Interviewer: How does the starting design, a 92-residue minibinder, sit on this transcription factor zinc-finger domain-containing protein from Gammaproteobacteria?

Target: MRCPNCKQGELKYAQLEENLPCQTCTNCGGHWLLLVDYLSWQSANRSKKLEAPSIIINESEDTTKALICPVSGKLMTKYRISSKTDHKVDLSSSVNAIWLDKEEWNLLKQEGLTLQLNHIFTEPYQKNIREELASKSFERVYQQQFGEESYSKIKAFKEWLDTQDKRAEILAYLIADNPYDRVR

Starting design: SEEEEREARVDRLLRRLLRSARGRFLRVVDRVRRGEITPEEGYREYLRHAAQYVEALRRSGPTERQRVEFLKELERLMREIDELFKELFMQQ

The two are predicted to dock like this:
Amino acid sequence: MRCPNCKQGELKYAQLEENLPCQTCTNCGGHWLLLVDYLSWQSANRSKKLEAPSIIINESEDTTKALICPVSGKLMTKYRISSKTDHKVDLSSSVNAIWLDKEEWNLLKQEGLTLQLNHIFTEPYQKNIREELASKSFERVYQQQFGEESYSKIKAFKEWLDTQDKRAEILAYLIADNPYDRVR
Amino acid sequence: SEEEEREARVDRLLRRLLRSARGRFLRVVDRVRRGEITPEEGYREYLRHAAQYVEALRRSGPTERQRVEFLKELERLMREIDELFKELFMQQ
């Protein structure tokens, strides 16, 4: 079967882990993984932690490239792995198969997500990622405005302030002129 | 009394400030929706506007009650605007 990513290699039998069969491209090294095989492996390995390699996995080289399922000829859908990376996995919903770029299984190991791969394809999971990215965008504005050190102090104070029953009164005190130093 | 009249004038000023803040904040959101500025640029501009209203509160000579009430209302408004910006950031 021809590689859906590079279109130059062939997909050959391989194993991502013990008892996790896939097909790996002979040219680009990406992996074609059947969802049924993943779920069987997941069920057998529910409490297993996989050792992740201590290597730096770069940003995705091509997060926007559309992939065509080599079995069905239908467009595959991209799903973001987490808010910490630009990497996306591809799903062929027509044949229930997953495409992983060469480094993406190792990325899943590094993030502790190997048992969550089937959850990545759900809307609640993707919505949570979008919410986390939005939160980072808010935070970036404040970090740029105040600088990192000052932002950390302000954030800690705000967290304390948010627990106070008299939050509004404390804020009013902070913006008032000195209550004991009135000119009038 | 004169004190009651002064407090009433400040109350009216503070209500006008809150209406002005709502209008100005929503106009920034609309500019982001139209693609005139990015969500991050809009959020920074909105924060600058909010700071101006806090300064206007300080200059208006409010009582402690008036400061507390205004800040509660401004915070309520700012939470509404933050929800709009959350949606804008999520759509990037």

Designer: Its second and third helices cover two largely hydrophobic target patches, around F138 and I175, with salt bridges at the edges. Structures and binding outcomes alike are computed, not measured. Positions up to 92 refer to the binder, higher numbers to the target.

Interviewer: What about R to K at position 6, R to W at 58, R to Q at 67 and L to I at 71?

Designer: A large predicted loss. R58, R67 and L71 originally surround I175, with R58 also pairing with D177. The changes may disrupt that cluster, but no reliable pose emerges.

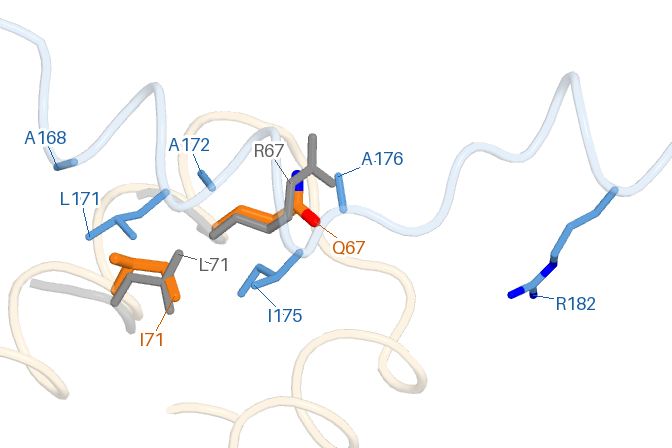
L to I at 71 and R to Q at 67, with old side chains gray, new ones orange and target residues, including A172 and I175, blue. The close-ups each come from a single predicted structure, whose polar contacts are dashed; the text goes by what most predictions agree on, which may be fewer bonds.

Interviewer: And L to R at position 47, V to P at 54, L to V at 57 and K to R at 72?

Designer: Far less likely to bind, by the model, with no dependable placement. L47's nonpolar contact with Y142 may suit arginine poorly, and proline could distort the second helix.

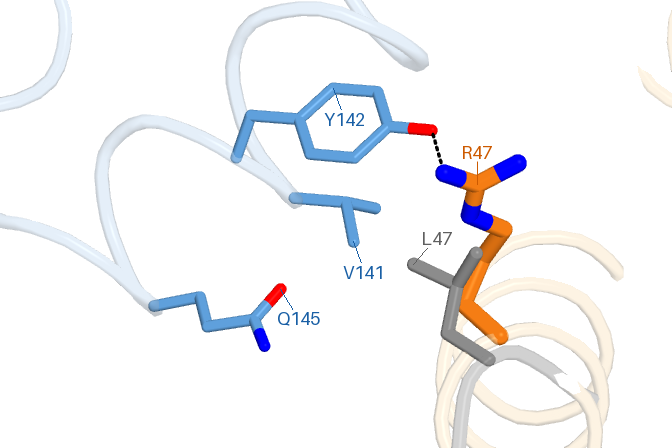
L to R at 47, near target V141 and Y142.

Interviewer: R to A at position 44, E to F at 64 and K to F at 86?

Designer: A predicted gain, making this the incumbent, the design that further changes build on. F64 lies against E169 and A172, where glutamate had no stable contact. F86 gives up lysine's salt bridge but still touches E131 and F138, adding A134. A44 loses the hydrogen bond to Q144. Aromatic packing at both patches plausibly outweighs those losses, though no change is isolated.

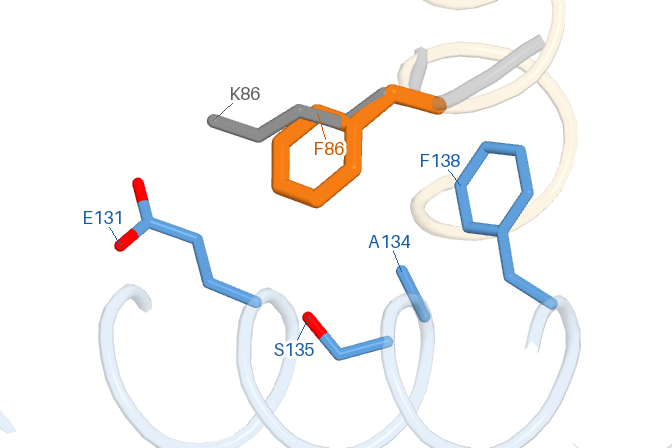
K to F at 86, near target E131, A134 and F138.

Interviewer: How about A to L at position 44, R to Q at 67, E to Y at 75 and F to Q at 86?

Designer: It is predicted to bind much more weakly. L44 reaches Q145, but Q67 loses arginine's hydrogen bond to the A172 backbone, Y75 cannot form glutamate's salt bridge with R167, and Q86 retains only F138.

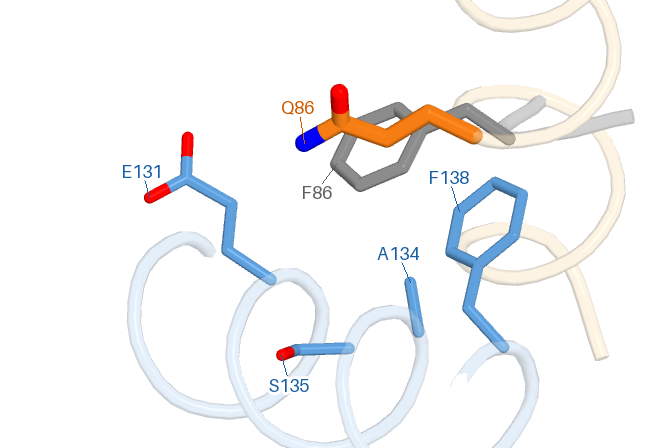
F to Q at 86, near target A134 and F138.

Interviewer: E to W at position 40, R to K at 58, K to H at 72 and E to I at 75?

Designer: A predicted loss. K58 preserves the pairing with D177 and W40 hydrogen-bonds to S137, but the salt bridges to R140 and R167 disappear, and H72 leaves A168.

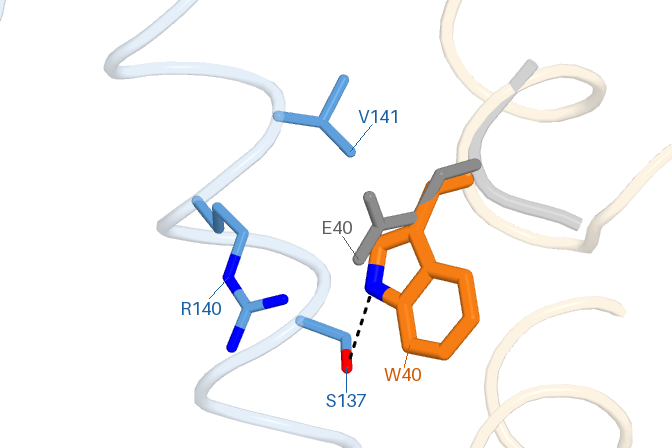
E to W at 40, near target S137, R140 and V141.

Interviewer: What of E to Q at position 40, L to M at 57, R to D at 67 and L to M at 71?

Designer: Binding is predicted to be weaker. D67 pairs with R182, yet positions 57 and 67 both release I175, M71 drops A172, and Q40 forfeits the R140 bridge. The new charge pair apparently cannot compensate.

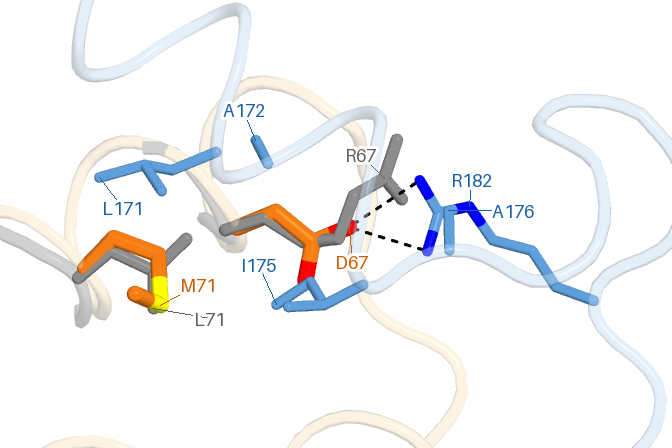
R to D at 67 and L to M at 71, near target I175 and R182.

Interviewer: V to A at position 68, D to S at 82, F to E at 85 and F to L at 89?

Designer: By the model, this is less likely to bind. The smaller A68 loses E169. E85 and L89 keep their predecessors' partners, but a carboxylate probably suits F138's ring poorly.

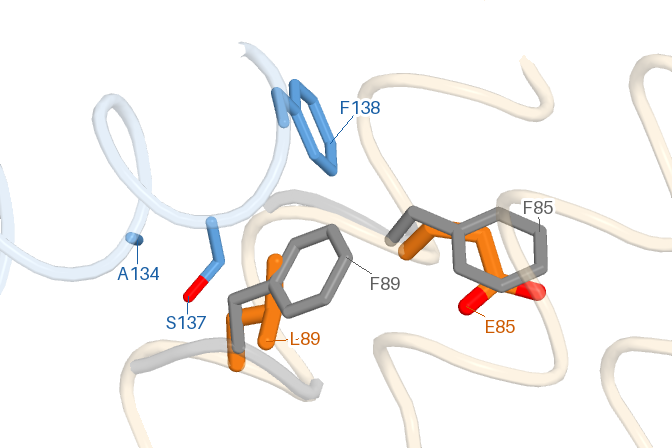
F to L at 89 and F to E at 85, near target A134 and F138.

Interviewer: And L to E at position 26, Y to L at 43, Y to K at 46 and F to W at 89?

Designer: This is predicted to bind more tightly and becomes the incumbent. W89's larger ring adds L133 to A134, S137 and F138. L43 still meets F138, V141 and Y142, without tyrosine's hydrogen bond. Nearby, P39 reaches F138, and E40 trades its R140 bridge for a hydrogen bond to S137. Broader packing may explain it, though positions 26 and 46, both off the interface, could contribute indirectly.

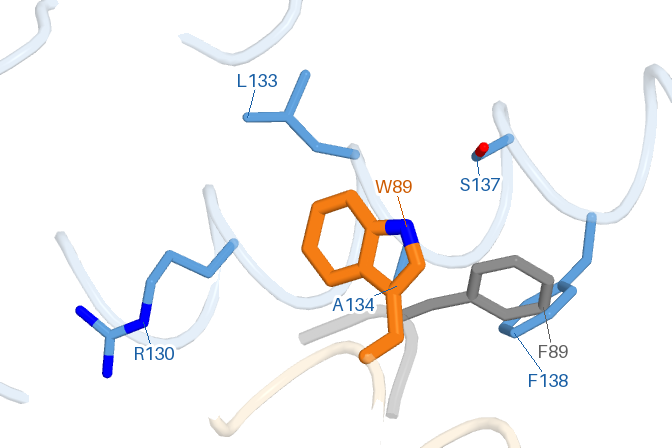
F to W at 89, near target L133, A134 and F138.

Interviewer: L to I at position 47, T to Y at 63, E to Q at 75 and M to R at 90?

Designer: The predicted loss is large, and the pose uncertain. Q75 removes the charge facing R167, while R90 might be repelled by R130, which methionine rests against.

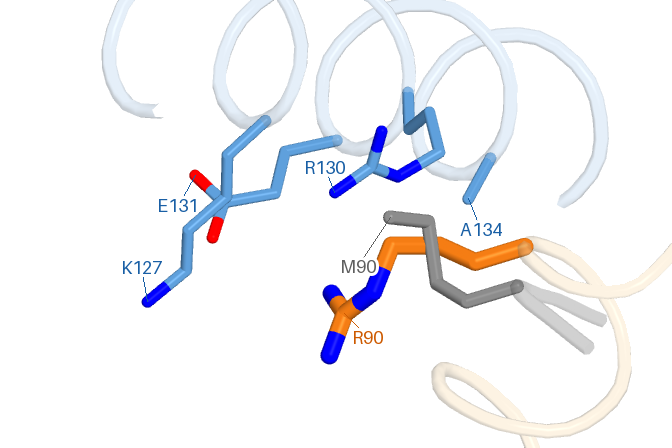
M to R at 90, near target R130 and E131.

Interviewer: What about P to H at position 39, L to V at 43, F to Q at 64 and F to E at 86?

Designer: Much less likely to bind, by the model, which finds no convincing arrangement. Replacing the rings against A172 and F138 with polar groups plausibly undermines both patches.

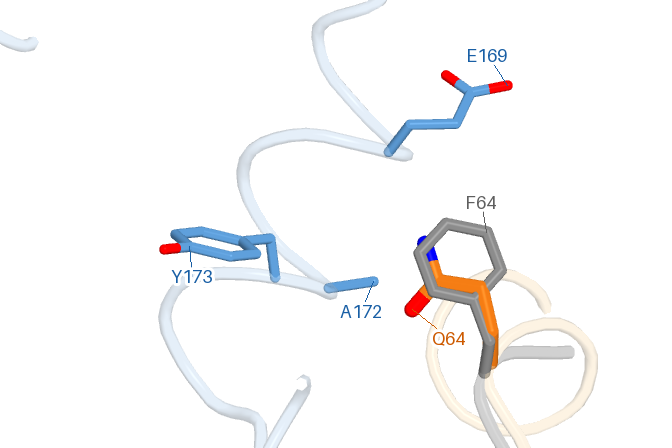
F to Q at 64, near target E169 and A172.

Interviewer: E to K at position 3, L to I at 57 and E to I at 75?

Designer: It is predicted to bind far more weakly. Position 3 is peripheral, but the differently branched I57 loses I175. I75 abandons R167, which now sits near the binder's R79, so repulsion may replace attraction.

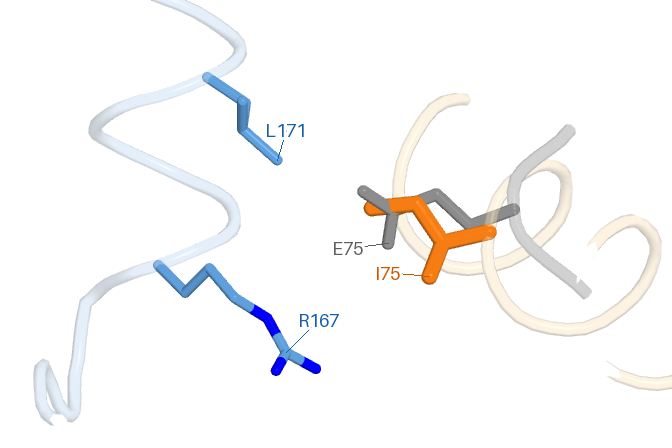
E to I at 75, near target R167 and L171.

Interviewer: And E to Q at position 40, T to H at 63, R to Y at 67 and L to F at 71?

Designer: That brings a large predicted loss. Q40 and F71 keep the same partners. The cost may lie in Y67 losing the A172 backbone hydrogen bond, L57 leaving I175, or loop residues G61 and H63 parting from R184.

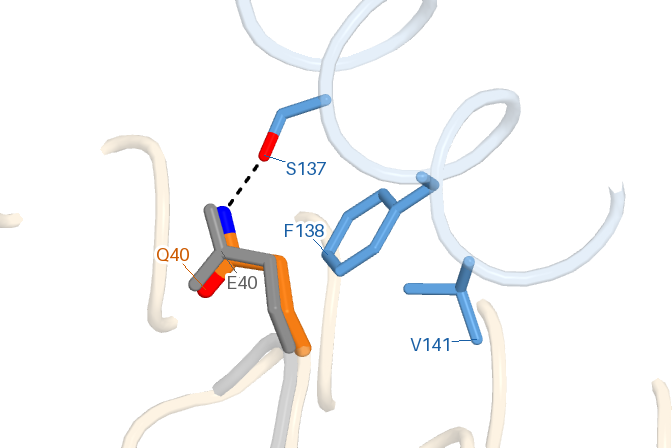
E to Q at 40, near target S137, F138 and V141.

Interviewer: R to L at position 58, V to A at 68, F to Y at 85 and F to I at 86?

Designer: The model makes binding far less likely and offers no trustworthy pose. Leucine cannot replace arginine's charge at D177, and A68 and I86 presumably cover less of E169 and F138.

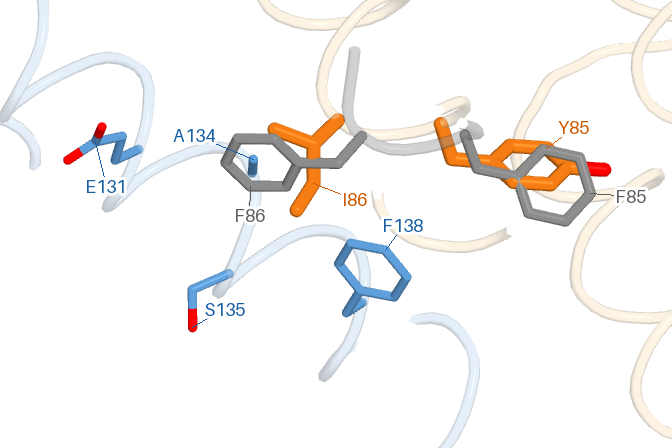
F to I at 86 and F to Y at 85, near target A134 and F138.

Interviewer: How about L to F at position 43, R to H at 58, R to E at 67 and L to M at 71?

Designer: This design is predicted to bind more weakly. F43 keeps leucine's partners, and H58 swaps the D177 salt bridge for hydrogen bonds. E67 only grazes A172 and M71 retains just I175, suggesting that patch is underfilled.

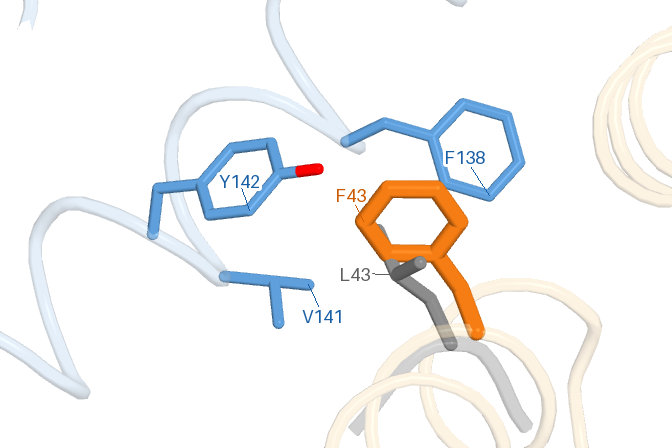
L to F at 43, near target F138, V141 and Y142.

Interviewer: A to I at position 44, R to V at 67 and E to W at 75?

Designer: A large predicted loss. I44 reaches Q145, and W75 lies against R167 and L171, but without the salt bridge. The short V67 loses I175, A176 and the hydrogen bond to A172. Added bulk seems a poor substitute for those polar links.

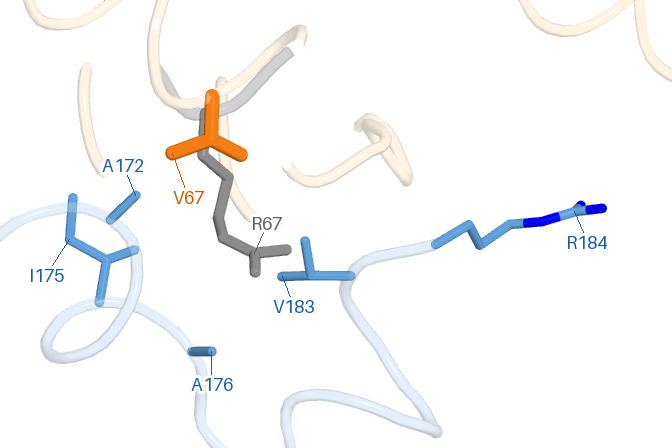
R to V at 67, near target A172, I175 and A176.

Interviewer: P to K at position 39, E to D at 40 and P to A at 62?

Designer: Much weaker binding is predicted. K39 leaves F138, and the shorter D40 regains R140 while losing S137 and F138. A62 no longer brushes R184. Removing prolines may also loosen the backbone.

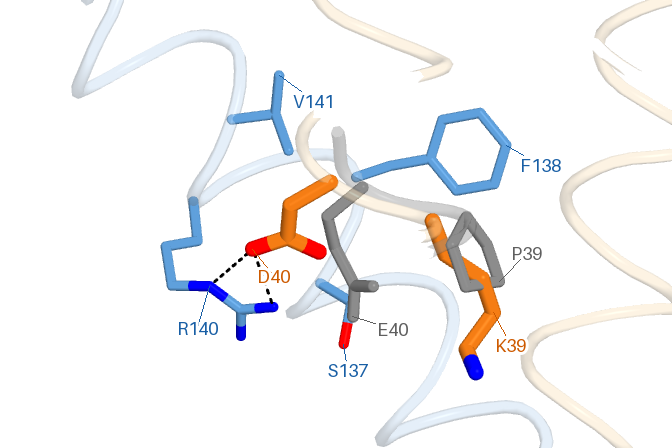
E to D at 40 and P to K at 39, near target S137, F138 and R140.

Interviewer: Which design is best overall?

Designer: The incumbent carrying E26, L43, A44, K46, F64, F86 and W89. By the model, it is far more likely to bind than the start, with a confidently placed interface.

Final design: SEEEEREARVDRLLRRLLRSARGRFERVVDRVRRGEITPEEGLAEKLRHAAQYVEALRRSGPTFRQRVEFLKELERLMREIDELFFELWMQQ

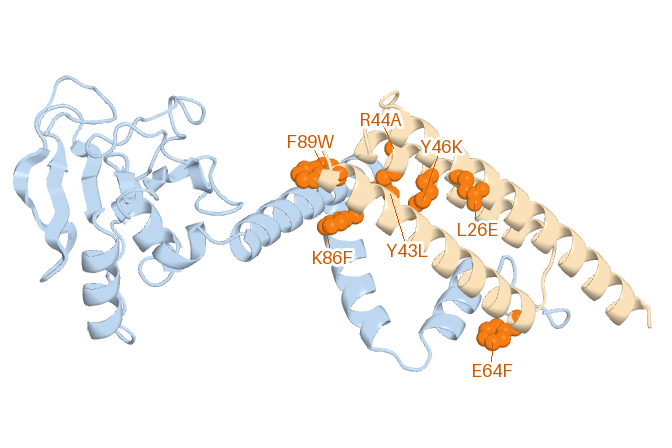
The final complex, with the target pale blue, the binder pale orange and changed side chains as orange spheres.

Interviewer: What does this target want from a binder?

Designer: The predictions favor hydrophobic coverage of both patches: aromatics at 85, 86 and 89 with P39, L43 and L47 around F138 and Y142, and L57, F64, V68 and L71 along the helix bearing I175. They also favor E75 opposite R167, R58 opposite D177, R67 reaching the A172 backbone and E40 beside S137.

Designs that remove the charge at 75, replace R67 or put polar residues at 85 or 86 all fare worse. Because the changes come in groups, each single-position preference remains an inference.